Researcher: The target is a DUF3168 domain-containing protein from an unclassified Brevundimonas, possibly just one domain of it. The site spans several strands and neighboring loops, and the binder is a 74-residue minibinder.

Target: MNIATALRTAAETALRADPATVAVFSPSNVRLYPLAAPMPPVFPYGLMLTDVAGDDTECGEGSEVTLTLELFAREATHAESAAKVEAMAGAARKALTKTLTLAGHVVDDWEFQFDRAVSDPDVLTAHRSVSITYLTSASA

Starting binder: QPPPSKEELKEEIQSRIAAFAAAIRAQRSERFRERLGESPSDEEEEERRRARAALPSDESYGQLFRLIRLYQSQ

The two are predicted to dock like this:
């Protein structure tokens, strides 16, 4: 399993296993998509974007995977949408800023990058972006 | 000019994600650099300082998500 797929699967597992995350992502299935959500999407939901840094070393040390979680909530008012997506981002950040269990790989370290609001053309949709970078290596 | 195909949209989206990730890599902490075995020169330190100031803007994100929404609609 390649590292991007392994990380995406591990992140989904971690988010869905965290009670605080499940509660704010309602319903019980944390809705996450890799690049495309169904249209129209069911709120709340997230996109999981991954990028693997190229590594010129032959040992595989310093393999870097950046996970960016794009979160969307839509409630009756913009203020409610913002509060919802902020709660989603806080729970997700807490659930993901730790060692994850990756198939065929080991998380050696992680670094939180950012958690910030992103403008959305739809006034009732609140959008928040959370990014974490993981330093990984292959399992022996 | 003609509208992009779904494949062209996917490629553009992936290119923009890679650029954002490169900017994030430039923000790497000292402990990450040590674990990667990097020993930065003075020039590399200055470049990293500039990259830290150049985190992806709201405008760049807005453009990315307009493309993602268009891709999702196809």
């Amino acid at each position: 399993m390649n590292i991007a797929t392994a990380l995406r699967t591990a992140a989904e597992t971690a988010l869905r296993a965290d009670p605080a995350t499940v509660a704010v992502f309602s319903p019980s299935n944390v809705r996450l998509y890799p690049l495309a959500a169904p249209m129209p999407p069911v709120f709340p939901y997230g996109l999981m974007l991954t990028d693997v840094a190229g590594d010129d070393t032959e040992c595989g040390e310093g393999s870097e995977v950046t996970l960016t979680l794009e979160l969307f909530a839509r409630e009756a008012t913009h203020a409610e949408s913002a509060a919802k997506v902020e709660a989603m981002a806080g729970a997700a950040r807490k659930a993901l800023t730790k060692t994850l269990t990756l198939a065929g790989h080991v998380v050696d370290d992680w670094e939180f990058q950012f958690d910030r609001a992103v403008s959305d053309p739809d006034v009732l949709t609140a959008h928040r972006s959370v990014s974490i970078t993981y330093l990984t290596s292959a399992s022996a | 000019q003609p509208p992009p195909s779904k494949e062209e949209l996917k490629e553009e989206i992936q290119s923009r994600i890679a650029a954002f990730a490169a900017a994030i890599r430039a923000q790497r902490s000292e402990r990450f650099r040590e674990r990667l075995g990097e020993s930065p020169s003075d020039e590399e330190e200055e470049e990293r300082r500039r990259a830290r100031a150049a985190l992806p803007s709201d405008e760049s994100y807005g453009q990315l998500f307009r493309l993602i929404r268009l891709y999702q609609s196809q």

Modeller: Every structure and outcome here comes from prediction, with no binding measured. The starting binder, our first baseline, has no reliable placement on the target.

Researcher: What does D58E do in the binder's third helix?

Modeller: It is computed to be about neutral. The acidic side chain gets a little longer, but the binder's placement remains uncertain, so the baseline stays.

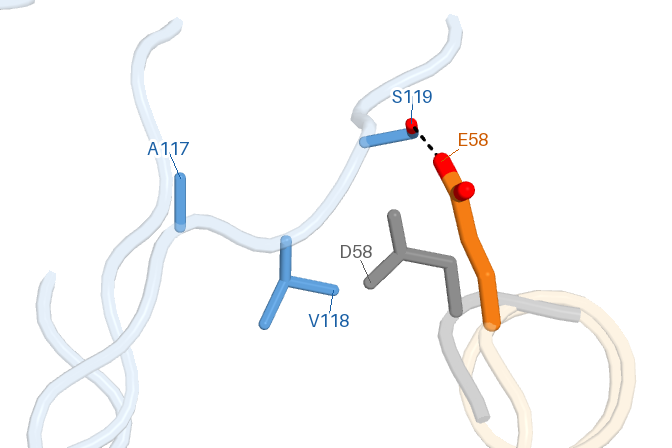
D58E near target Ala117, Val118 and Ser119, with the old side chain gray, the new one orange and target residues blue. These views use one predicted model apiece and draw its polar contacts as dashes; the description keeps to bonds found in a majority of the models.

Researcher: And G62Q, in the same helix?

Modeller: The modelled interface improves, and this candidate becomes the baseline. The binder now has a defined pose, with Gln62 resting against target Ser119 and hydrogen bonding to its backbone. Glycine has no side chain to offer and is a poor helix former, so both reach and helix stability may contribute.

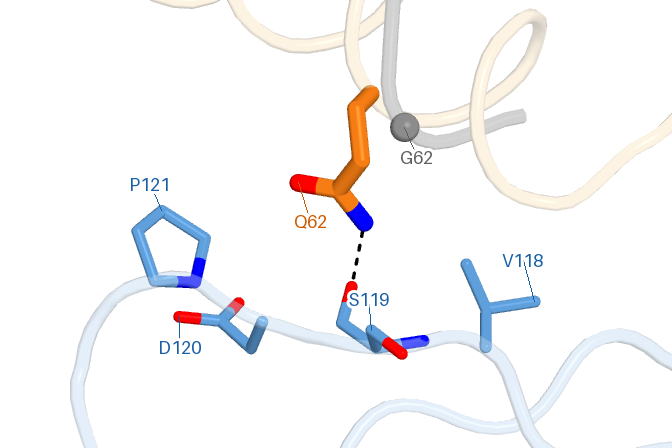
G62Q beside target Ser119 and Asp120.

Researcher: How about F65K, one turn along?

Modeller: It is predicted to weaken binding sharply. Binder Phe65 lies against target Leu47, Glu70, Phe72 and His127, and with lysine no dependable pose remains. This baseline probably relies on that aromatic packing, so Phe65 stays.

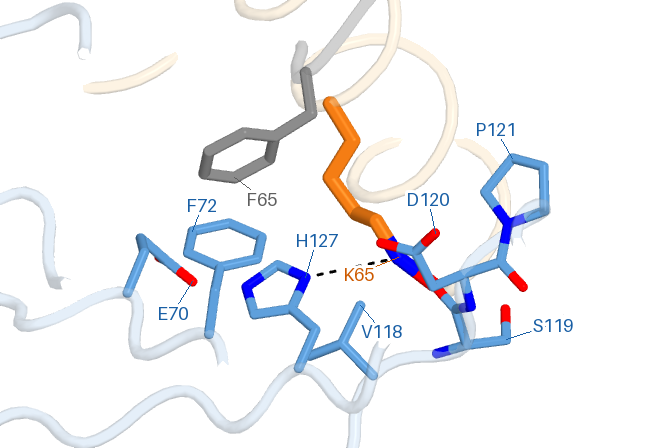
F65K near target Glu70, Phe72 and His127.

Researcher: Suppose F65K comes with I17L and I24F in the first helix?

Modeller: That is expected to hurt badly, and none is kept. In the baseline, Ile17 touches target Leu49, and Ile24 meets target Thr66, Gln113 and Phe114. The candidate has no clear pose. F65K does that alone, so we learn little about the other two.

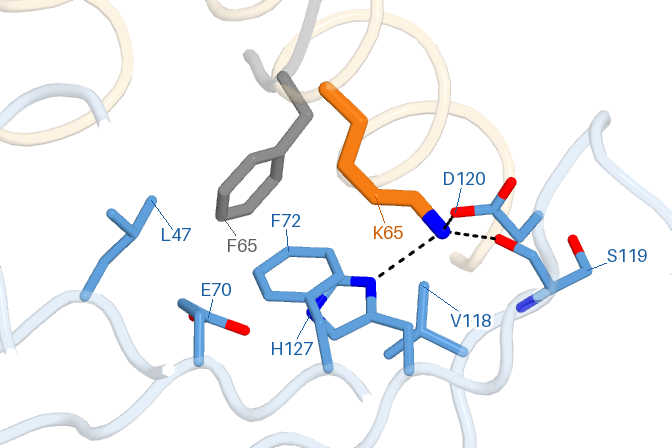
F65K near target Leu47, Phe72 and His127.

Researcher: What about Y61L in the third helix?

Modeller: It is computed to be unfavorable, so the baseline stands. Tyr61 touches target Val118 and Ser129 and hydrogen bonds to the serine. Leucine, shorter and without a hydroxyl, keeps only Val118. Binder Phe20 picks up target Thr68 and Phe114, but in this setting that apparently does not compensate.

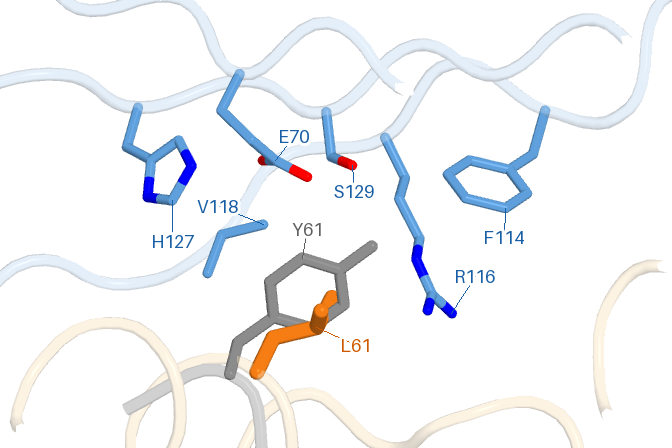
Y61L near target Val118 and Ser129.

Researcher: And Y61L together with F20M and I24F?

Modeller: The combination is predicted to strengthen binding, and all three enter the baseline. The pose shifts. Met20 meets target Phe114, whereas Phe20 had no steady partner. Phe24 keeps the partners of Ile24, and Leu61 moves onto target Phe114 and Arg116.

The three side chains thus gather around one aromatic ring, which may explain why leucine now suits position 61. Binder Arg25 also trades its salt bridge with target Asp51 for one with Glu64, while binder Arg28 and Arg31 pair with target Glu111. No single edit can be credited yet.

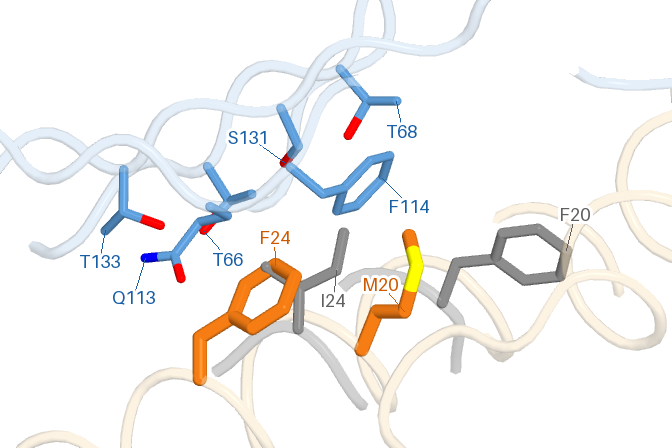
I24F and F20M near target Thr66, Gln113 and Phe114.

Researcher: What happens if F24I restores the isoleucine?

Modeller: The modelled interface deteriorates greatly, so Phe24 stays. Isoleucine still reaches target Thr66, Gln113 and Phe114, but the pose shifts. Binder Met20 leaves Phe114, Arg25 returns from target Glu64 to Asp51, and Arg28 loses target Glu111. This isolates position 24, and suggests that its broad ring holds the helix where those other contacts can form.

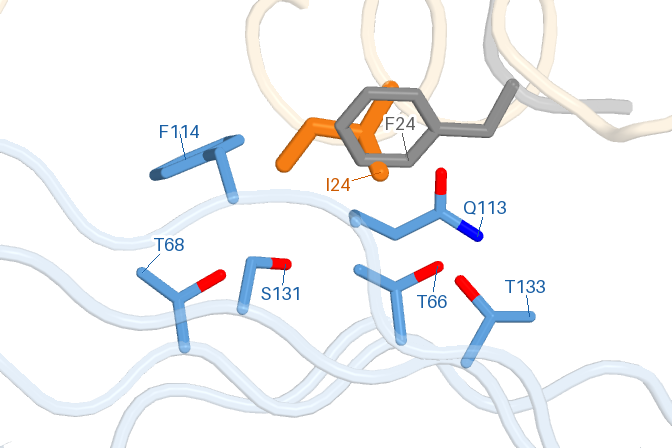
F24I beside target Thr66, Gln113 and Phe114.

Researcher: And Q14D, earlier in the first helix?

Modeller: It is expected to hurt and is not kept. Neither residue steadily contacts the target, yet binder Arg25 and Arg28 lose their salt bridges to target Glu64 and Glu111. Aspartate is a weaker helix former and adds negative charge near target Asp51, but the contacts do not establish a cause.

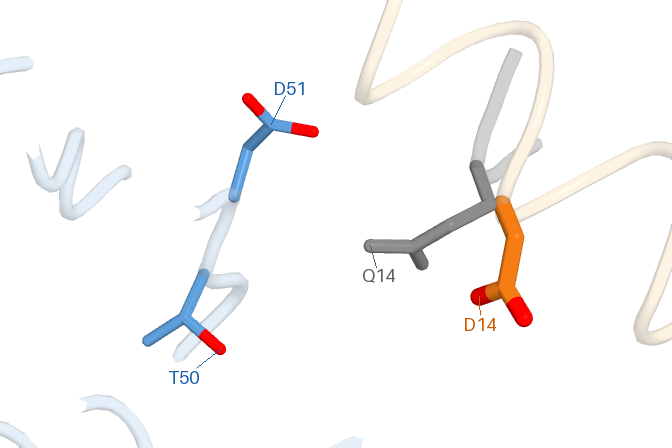
Q14D with target Thr50 and Asp51.

Researcher: What does R25Q do in that helix?

Modeller: It is computed to be strongly unfavorable, and the arginine stays. Arg25 lies along target Glu64 and forms a salt bridge with it. With glutamine, which is shorter and neutral, the pose becomes unreliable, so the charge pairing probably matters.

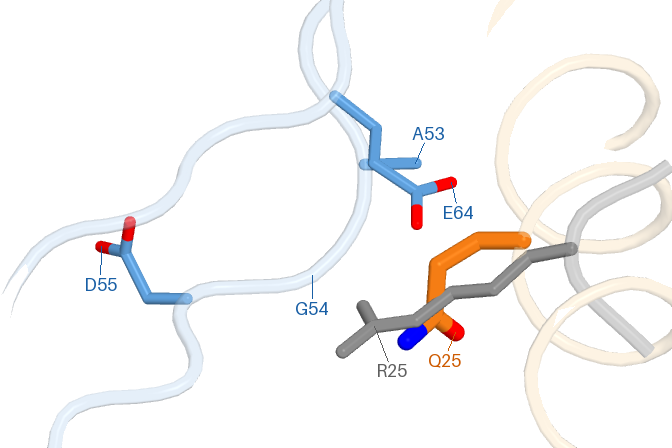
R25Q near target Asp55 and Glu64.

Researcher: How do F24L, P56M and Y71F fare together?

Modeller: They are predicted to weaken binding greatly, and the baseline is unchanged. Leu24 keeps target Gln113 and Phe114 but loses Thr66, and binder Met20 slips off Phe114. Met56, in a loop, retains proline's contact with Phe114 and its backbone hydrogen bond to target Arg116. Phe71, in the third helix, still touches target Leu35 and Ala36. Given F24I, losing the ring at 24 is a plausible cause, though it is not isolated.

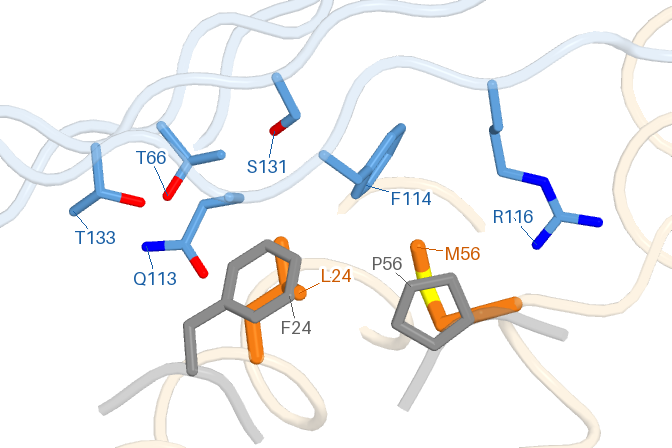
F24L and P56M near target Thr66, Phe114 and Arg116.

Researcher: What about I13L, R28E and R69K?

Modeller: The modelled interface deteriorates severely, so none is adopted. In the baseline, Ile13 touches target Leu35, Arg69 pairs with target Asp120, and Arg28 bridges target Glu64 and Glu111 while touching Leu135. The candidate cannot be placed reliably. Putting glutamate between those acids is the likeliest problem, but the milder edits could contribute.

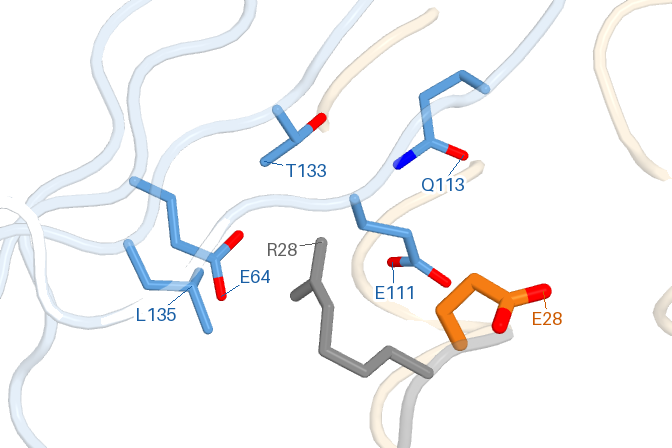
R28E, overlaid on the baseline's pose, near target Glu64, Glu111 and Leu135.

Researcher: And R28E with I68W?

Modeller: That pair is expected to hurt a great deal, and the baseline stays. Again no clear pose emerges. Ile68, in the third helix, only grazes target Leu35, Leu47, Leu49 and Glu70, but tryptophan may be too large for the gap. With the charge reversal also present, we cannot tell.

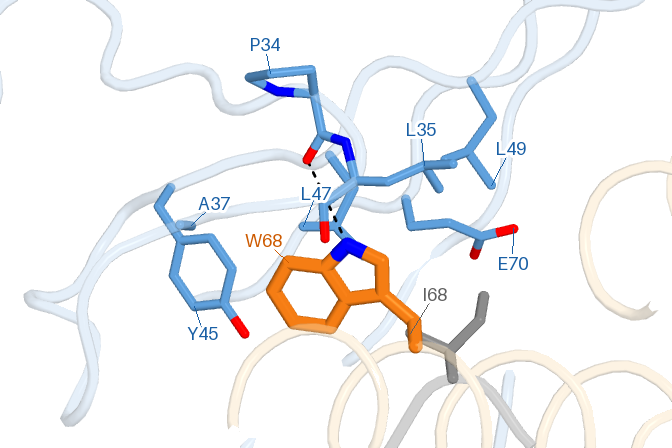
I68W near target Leu35, Leu47, Leu49 and Glu70.

Researcher: What does I17L do by itself?

Modeller: It is computed to be favorable and joins the baseline. Leu17 meets target Leu49 just as isoleucine does, and binder Ala21 loses touch with target Thr66, so the contacts do not explain the gain. Leucine's greater preference for helices, or its different shape, might.

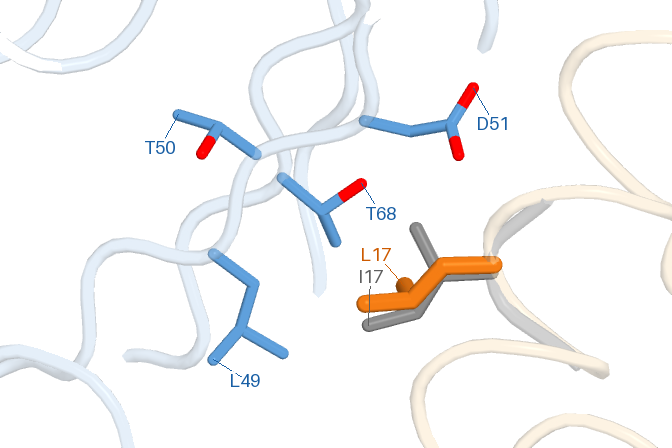
I17L beside target Leu49.

Researcher: And L61Y with Y71V?

Modeller: Together they are predicted to weaken binding markedly, and both are dropped. Leu61 sits against target Phe114 and Arg116, and Tyr71 against target Leu35 and Ala36. With the edits, the pose is no longer dependable. Tyrosine at 61 may not fit the shifted arrangement, or valine may be too short to reach the Leu35 loop.

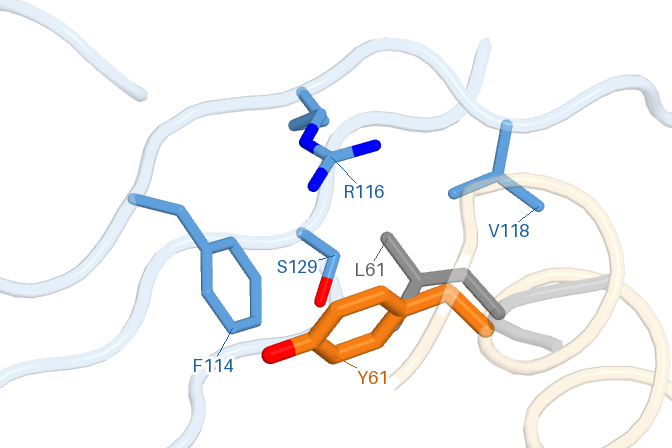
L61Y, overlaid on the baseline's pose, near target Phe114 and Arg116.

Researcher: How about E43D in the second helix?

Modeller: The modelled interface is essentially unchanged, and so is the baseline. Neither acid has a steady target partner. Binder Leu61 gains a contact with target Val118, without evident benefit.

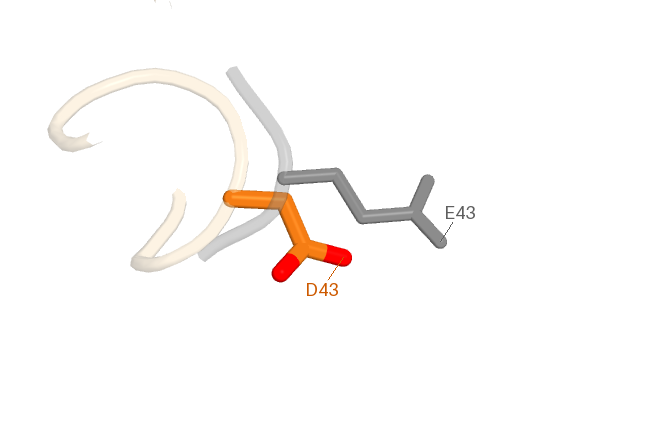
E43D, with no target residue close enough to be drawn.

Researcher: What about R33A, in the first helix, with F65K?

Modeller: The pair is expected to help and becomes the baseline. Position 33 has no steady target contact before or after. Phe65 touches target Phe72, Val118, Asp120 and His127. Lys65 still lies against Phe72 and His127, and adds a salt bridge to Asp120 and hydrogen bonds to His127 and the Ser119 backbone. Binder Asp58 switches from target Arg116 to Ser119, while binder Gln62 loses its hydrogen bond to that serine and Pro56 its bond to Arg116.

F65K was damaging earlier, so the shifted pose may be what lets lysine reach these polar partners. A contribution from R33A cannot be excluded.

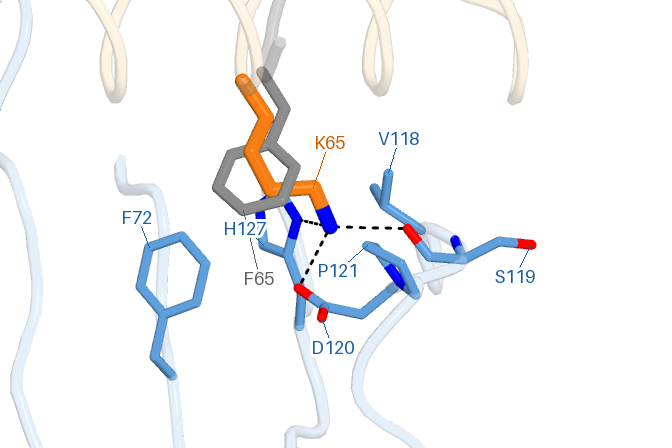
F65K among target Phe72, Ser119, Asp120 and His127.

Researcher: And R31I, L64T and Q72H?

Modeller: That candidate is computed to be highly unfavorable and is not kept. In the baseline, Arg31 pairs with target Glu111, Leu64 brushes target Glu70, and Gln72 touches target Met39 and hydrogen bonds to the Leu35 backbone. The candidate has no reliable pose. Isoleucine cannot form the salt bridge, threonine may unsettle the third helix, and histidine may miss the backbone, but their effects cannot be separated.

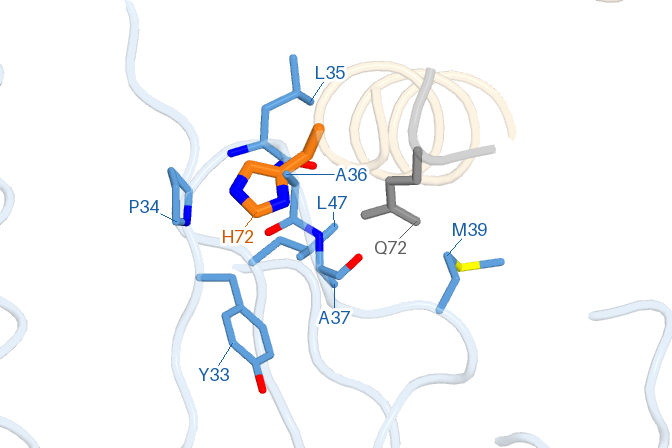
Q72H, overlaid on the baseline's pose, near target Leu35 and Met39.

Researcher: Which design comes out best overall?

Modeller: The one carrying I17L, F20M, I24F, R33A, Y61L, G62Q and F65K. Its modelled interface is confident and greatly improved over the start.

Final binder: QPPPSKEELKEEIQSRLAAMAAAFRAQRSERFAERLGESPSDEEEEERRRARAALPSDESLQQLKRLIRLYQSQ

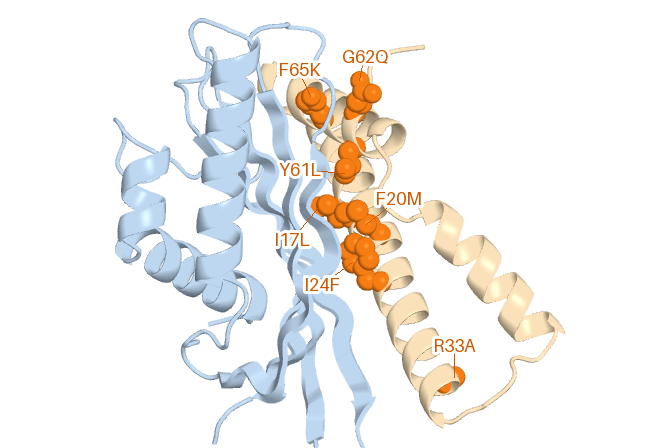
The final complex, with the target pale blue, the binder pale orange and side chains that differ from the start as orange spheres.

Researcher: So what does this target want from a binder?

Modeller: The predictions favor a nonpolar cluster around target Phe114, made from binder Met20, Phe24, Pro56 and Leu61, with the clearest evidence for the ring at 24. They also favor leucine at 17 against target Leu49, and arginines at 25, 28 and 31 facing target Glu64 and Glu111, although only Arg25 is tested alone.

Along the third helix, the preferred design offers polar Asp58 and Gln62 to target Ser119, and basic Lys65 and Arg69 to target Asp120. Binder Ile13, Ile68, Tyr71 and Gln72 meet the target's Leu35 loop.

The predictions argue against aliphatic replacements at 24, aspartate at 14, and removing or reversing the first helix's interface charges. Leu61 and Lys65 are each unfavorable alone in the earlier pose, so they are favored only alongside the other retained edits.